The target was a DUF4296 domain-containing protein from Flavobacteriaceae.

Target sequence: MKLHYCYLVLLLLFSCNNKEEQSTELVNKEEQGGLITKEAVESLKYIDYILDAKAVRELSSWQKYNELEALVASVKEADLTFFKDNHEVLKTFMDDLKTTIPEAANTPAILARLKIVETSGYKLEDQLMLTQPKPKEVLAAIKEFLVSFSNLNLQINKKFEKESQNIQKP

Starting minibinder: VRRIRREKRRKKKKIQIKEMMFIINITSKPLKRLKEKLAKSDGSNGEDVEYLQMKARKVERLLFQAIKELIALI

Modelled complex:
Amino acid sequence: MKLHYCYLVLLLLFSCNNKEEQSTELVNKEEQGGLITKEAVESLKYIDYILDAKAVRELSSWQKYNELEALVASVKEADLTFFKDNHEVLKTFMDDLKTTIPEAANTPAILARLKIVETSGYKLEDQLMLTQPKPKEVLAAIKEFLVSFSNLNLQINKKFEKESQNIQKP
Amino acid sequence: VRRIRREKRRKKKKIQIKEMMFIINITSKPLKRLKEKLAKSDGSNGEDVEYLQMKARKVERLLFQAIKELIALI
Repeated sequence: MKLHYCYLVLLLLFSCNNKEEQSTELVNKEEQGGLITKEAVESLKYIDYILDAKAVRELSSWQKYNELEALVASVKEADLTFFKDNHEVLKTFMDDLKTTIPEAANTPAILARLKIVETSGYKLEDQLMLTQPKPKEVLAAIKEFLVSFSNLNLQINKKFEKESQNIQKP
Repeated sequence: VRRIRREKRRKKKKIQIKEMMFIINITSKPLKRLKEKLAKSDGSNGEDVEYLQMKARKVERLLFQAIKELIALI
């Protein structure tokens, strides 16, 4: 419908609205000497752990984790808008992530990994709020955030791998 | 003191609205891309199709839940 076209036009206008100052929006200019492109993020070297099938089933009801996964996926597309001028939203998101953790995943090791996700998220936010963000520093902060999520997934997988030994049943 | 508490509650609700709008935004494009990938996958690798279907269902649920929560907030 026409309303959907208006949203698409608005998204394009956000990019055009900055003219030559697109670098402040971190849009599709990074490969041509600008800032962060999807291709730059895809070039980052790290081990990208995902949840195993058992962990996916056990945590399917953890709404905030599923939202975090979607946020990480958007960062992998070089969409950093969540981290720009949204500190109170980011803080609320991270607080809810920690407070809604399911009992099955509520271990000190997983909570520590959540703290690292939170801290790396704030570091990325800080880099994007600089007057002149440096592409290398922004990319390093992106990597830290992606790595923090990967390590959270690894820790969750380890938790449920231990339970898959079928040694517990209250 | 009451005025401050009401302002805090109103601000919290505005933050939640912004959060839901963001979730809607970051799920809409990936869902479209996942559905496009599924349309191209002829089942040549059943495991890949099952994974894509699972991801699409998860992202779709997130999108609909965020819309439902946004409607409840406004």

All structures and outcomes here came from computational prediction, and none was measured.

## Mutant 1: I23H

I23H ranked lower than the starting design, which served as the reference. In the binder's first helix, Ile23 had rested against target Glu67. Histidine kept that contact and added a hydrogen bond, but the binder moved. Its Phe22 and Asn25 gained contacts, while its Ile15 left target Val89 and Thr92 and its Glu19 lost a salt bridge to target Lys64. The new bond apparently did not repay those losses.

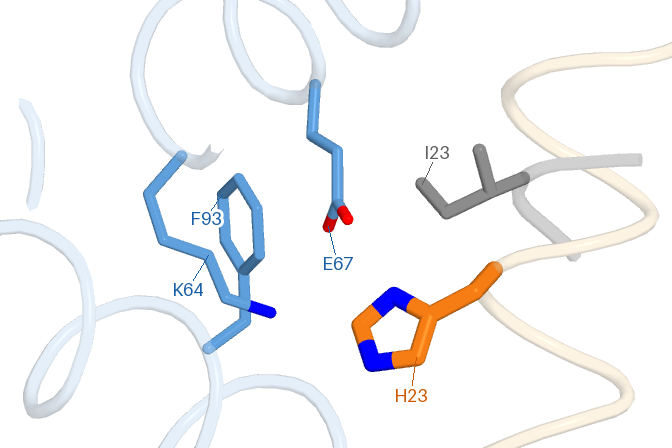
I23H near target Lys64, Glu67 and Phe93, with the old side chain gray, the new one orange and target residues blue. The close-ups each come from a single predicted structure, whose polar contacts are dashed; the description keeps to bonds found in a majority of the models.

## Mutant 2: Y51R

The calculation disfavored Y51R. Neither tyrosine nor arginine made lasting contact with the target from this second-helix position, so the contacts left the result unexplained.

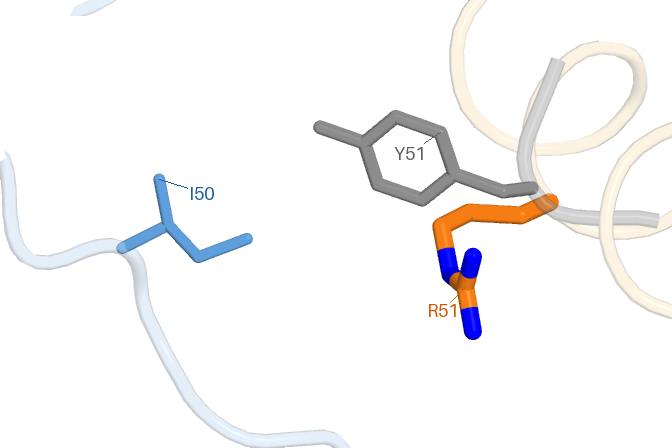
Y51R beside target Ile50.

## Mutant 3: E19K

E19K was predicted to weaken binding greatly. Binder Glu19 had paired with target Lys64 and touched Val89, while lying near the acidic Glu67 and Asp96. Lysine might have suited those acids, but the mutant could not be placed reliably on the target. Repulsion from Lys64 was one possible cause.

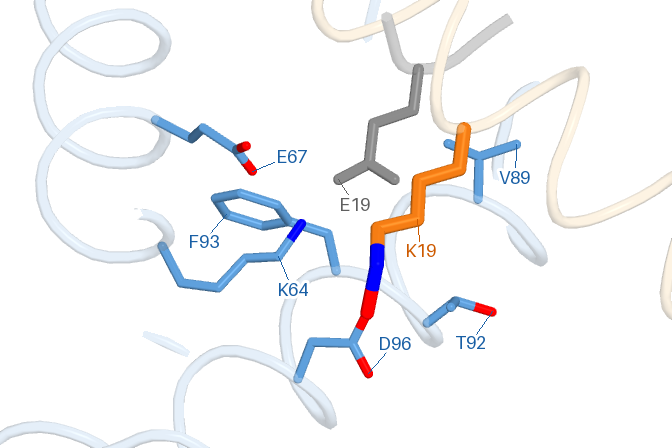
E19K among target Lys64, Glu67, Val89, Thr92, Phe93 and Asp96.

## Mutant 4: F22L

F22L ranked far higher. The first helix's Phe22 had lain against target Thr81, Phe82 and Asn86. Leucine gave up Thr81, kept the others and reached Val89, while binder Ile26 gained contact with Phe82. The smaller, still hydrophobic side chain probably let the helix settle more snugly around the target's aromatic ring. This mutant became the reference.

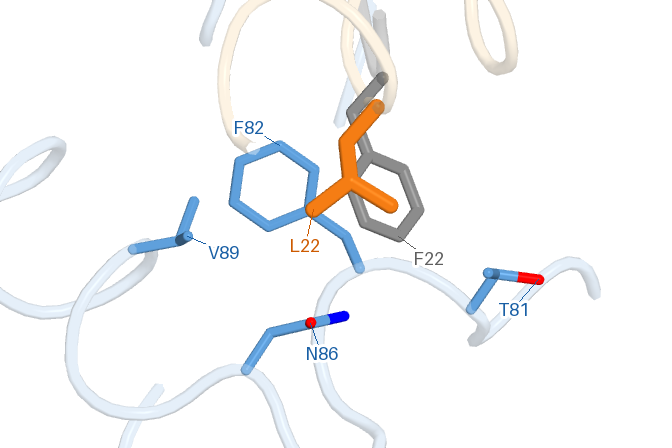
F22L with target Thr81, Phe82, Asn86 and Val89.

## Mutant 5: K40N

K40N left the ranking essentially unchanged and was not kept. Neither lysine nor asparagine engaged the target from this part of the first helix, so the charge seemed dispensable.

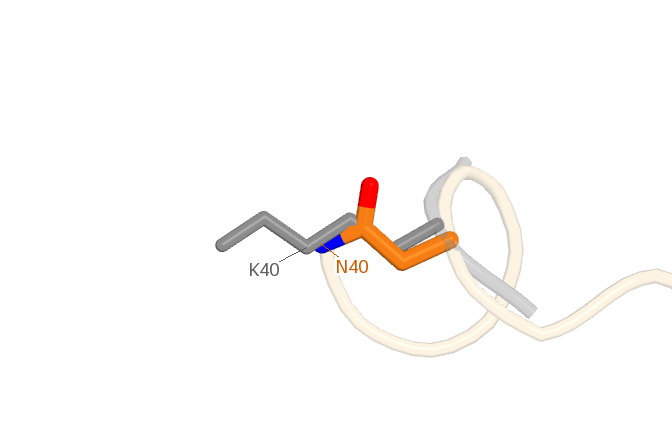
K40N, with no target residue close enough to show.

## Mutant 6: E19H

With E19H, predicted binding stayed about the same, and the reference was retained. Histidine gave up the salt bridge to target Lys64, kept the Val89 contact and hydrogen-bonded to Glu67. Being mostly neutral, it presumably also eased repulsion from Glu67 and Asp96. The salt bridge therefore looked replaceable, suggesting that its loss alone had not explained E19K.

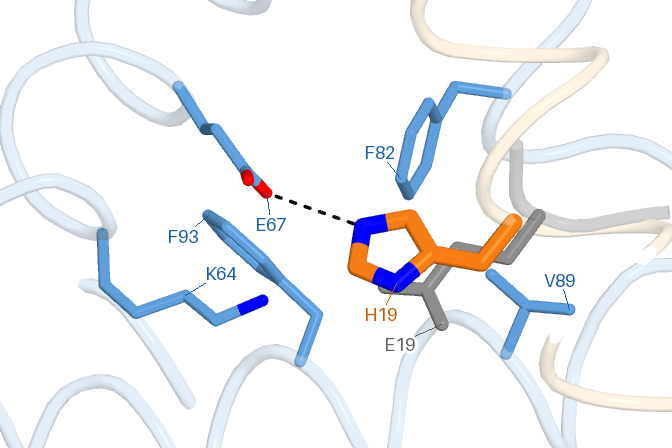
E19H with target Lys64, Glu67, Phe82, Val89 and Phe93, the old binder overlaid on the new pose.

## Mutant 7: K18E

K18E was disfavored. In the reference, binder Lys18 hydrogen-bonded to target Asn86 and the backbone of Asp85, and leaned on Val89. Glutamate only grazed Asn86 and Val89. It is shorter and cannot donate a hydrogen bond to a backbone carbonyl, which likely made it a poor partner for this target loop.

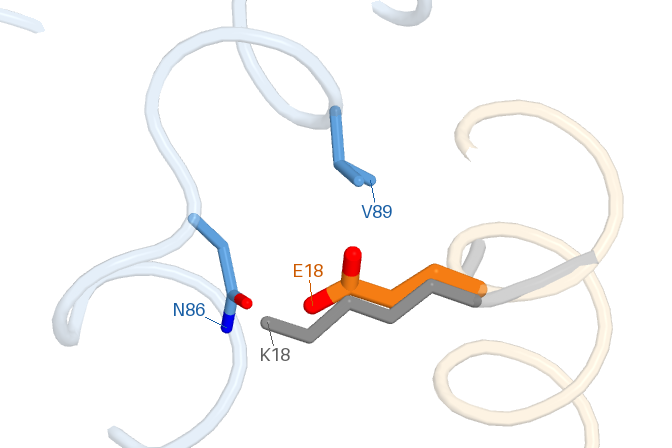
K18E near target Asn86 and Val89, the old binder overlaid on the new pose.

## Mutant 8: L62F

The calculation strongly disfavored L62F. On the second helix, Leu62 had sat against target Asn66. Phenylalanine touched Glu67 as well, but across the interface binder Leu22 lost target Val89 and binder Ile26 lost target Phe82. The ring may have acted as a wedge, loosening the first helix's hydrophobic contacts.

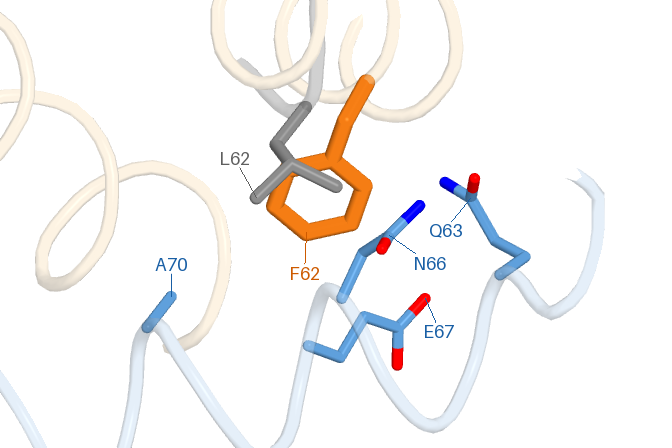
L62F with target Gln63, Asn66, Glu67 and Ala70.

## Mutant 9: I23V

I23V ranked below the reference. Valine still touched target Glu67, so no change of partner accounted for the drop. With one carbon fewer, it may have filled the space less well, and it is also less inclined to form a helix.

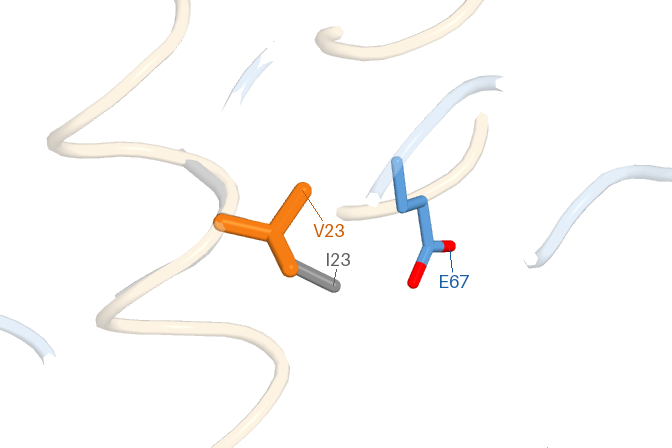
I23V beside target Glu67, the old binder overlaid on the new pose.

## Mutant 10: E19W

Weaker binding was predicted for E19W. Tryptophan lost the salt bridge to target Lys64 but hydrogen-bonded to Glu67 and spread across Phe82, Val89 and Phe93. Meanwhile, binder Leu22 lost target Asn86 and Val89. Since histidine had made a similar polar trade without penalty, the likelier problem was bulk that displaced a well-seated neighbor.

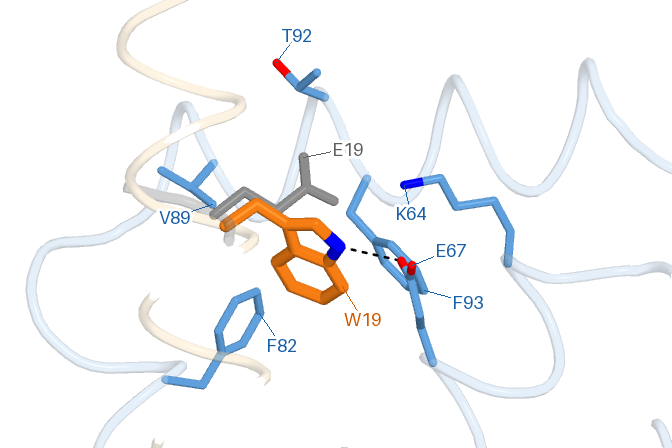
E19W among target Lys64, Glu67, Phe82, Val89, Thr92 and Phe93.

## Mutant 11: I23E

I23E ranked far lower, and the prediction gave no trustworthy arrangement of the complex. The edit put a negative charge where isoleucine had touched target Glu67, making repulsion a plausible cause. Together with histidine and valine, it suggested that this position needed both a nonpolar surface and enough size.

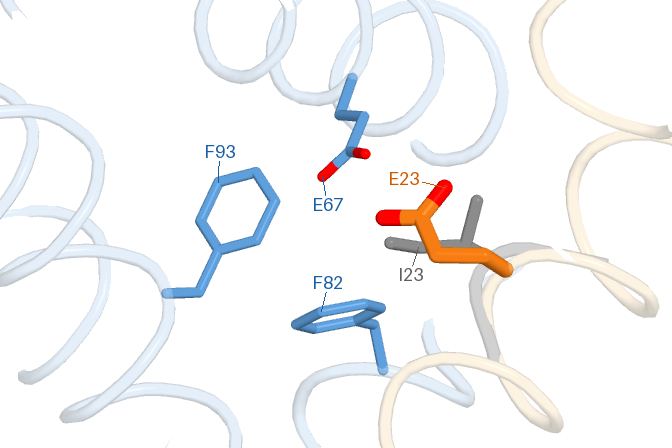
I23E near target Glu67, Phe82 and Phe93, the mutant overlaid on the earlier design's pose.

## Mutant 12: K8E

The calculation was indifferent to K8E, and the reference stood. This position, early in the first helix, had no persistent target partner before or after, which probably explained why a charge reversal was tolerated.

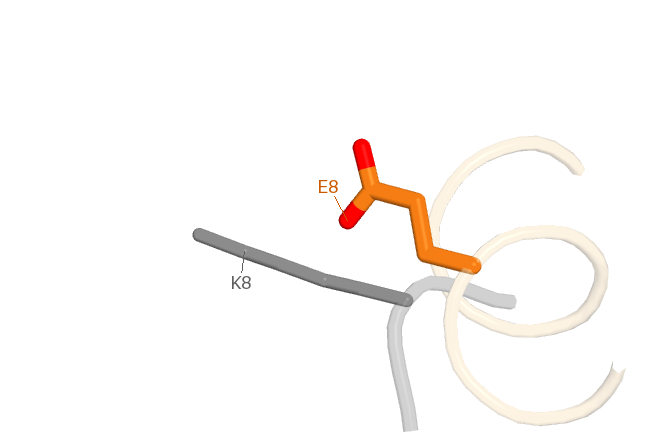
K8E, with no target residue within drawing range.

## Mutant 13: A66K

A66K was predicted to weaken binding. The second helix's Ala66 had made no regular target contact. Lysine formed a salt bridge with target Glu67 but also approached the like-charged Lys64. The binder repositioned, bringing its Ile23 against target Phe93 and its Lys29 to target Asp79. Repulsion or the altered fit may have outweighed these gains.

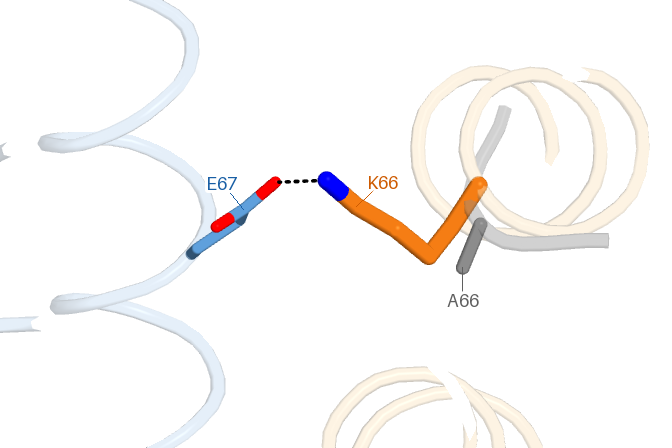
A66K beside target Glu67.

## Mutant 14: L22Q

L22Q ranked lower. Glutamine kept leucine's contact with target Phe82 and hydrogen-bonded to Asp85, but let go of Asn86 and Val89. Binder Asn25 and Lys29 gained polar links to target Thr81 and Asp79, while binder Lys18 lost its bond to Asn86. Polar contacts seemed a poor substitute for a compact hydrophobic group here.

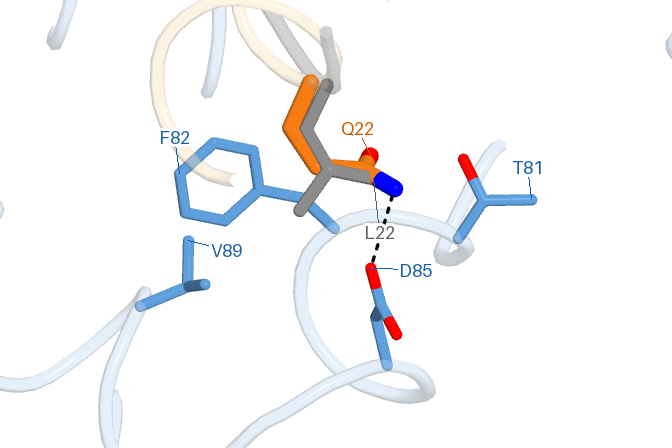
L22Q with target Thr81, Phe82, Asp85 and Val89, the old binder overlaid on the new pose.

## Mutant 15: L62Y

A large loss of binding was predicted for L62Y. Tyrosine preserved the contact with target Asn66 and hydrogen-bonded to target Glu69, but the binder shifted. Its Glu19 and Gln65 picked up target Phe93 and Gln63, whereas its Leu22 lost Val89 and its Ile26 lost Ala70 and Phe82. The overlap with the L62F losses pointed to insufficient room for an aromatic ring.

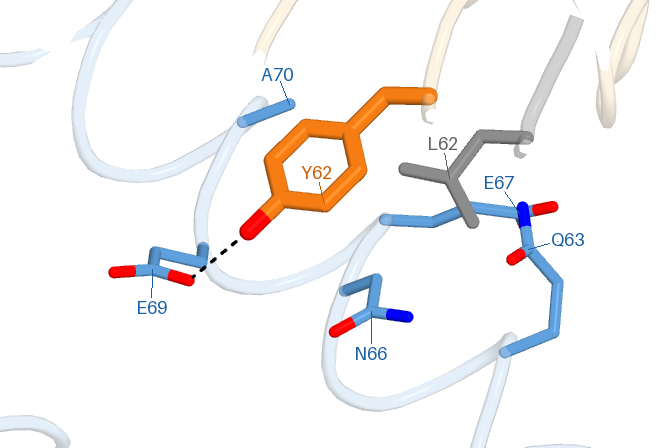
L62Y with target Gln63, Asn66, Glu67, Glu69 and Ala70.

## Mutant 16: I26V

I26V was disfavored by the calculation. Binder Ile26 had touched target Ala70, Leu71, Ser74 and Phe82. Valine retained all but Phe82, suggesting that isoleucine's extra carbon supplied useful reach in this largely hydrophobic patch.

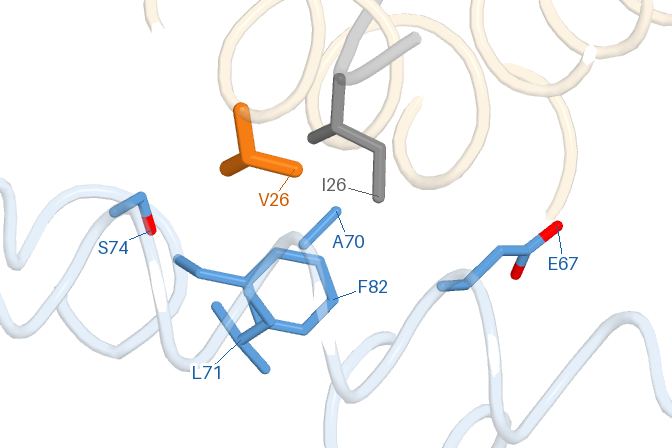
I26V with target Glu67, Ala70, Leu71, Ser74 and Phe82.

## Mutant 17: P30E

P30E was predicted to strengthen binding and became the reference. Binder Pro30 had no stable target partner, and glutamate merely brushed target Ala73. Elsewhere, binder Lys29 formed a salt bridge with target Asp79 and binder Glu69 hydrogen-bonded to target Gln63, although binder Leu22 lost Val89. Proline lacks the backbone hydrogen that helices rely on, so removing it from the first helix may have mattered more than adding glutamate.

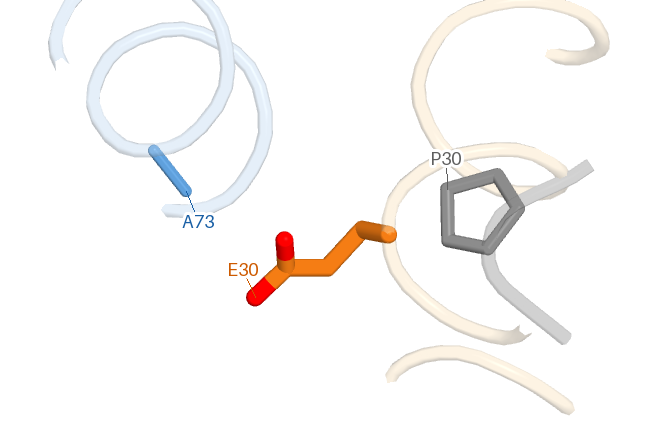
P30E beside target Ala73.

## The final design

The best design carried F22L and P30E. It ranked far above the start, and its interface was predicted with confidence.

Final sequence: VRRIRREKRRKKKKIQIKEMMLIINITSKELKRLKEKLAKSDGSNGEDVEYLQMKARKVERLLFQAIKELIALI

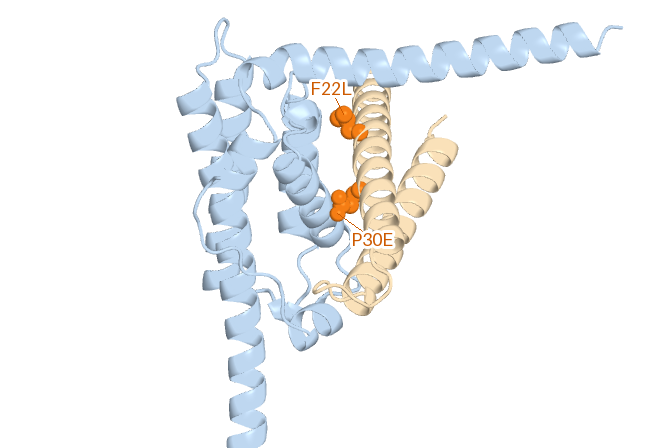
The final complex, with the target pale blue, the binder pale orange and the side chains changed from the start as orange spheres.

The predictions favored medium-sized aliphatic side chains at the center of the binder's interface: Leu22 against target Phe82 and Asn86, Ile23 against Glu67, Ile26 against Ala70, Leu71, Ser74 and Phe82, and Leu62 against Asn66 and Glu67. Around them, they favored Lys18 as a hydrogen-bond donor to the target's Asp85–Asn86 loop, glutamate or histidine at 19, and glutamate over proline at 30. Binder Lys29, Arg33 and Lys58 formed modelled salt bridges to target Asp79, Glu77 and Glu69, though none of these positions was edited.

The calculation disfavored aromatic rings at binder positions 22 and 62, tryptophan at 19, valine at 23 or 26, and the polar replacements tried at 22 and 23. It also disfavored lysine at 19 or 66, glutamate at 18 and arginine at 51. Added hydrogen bonds and salt bridges were generally not rewarded when the binder's fit was disturbed.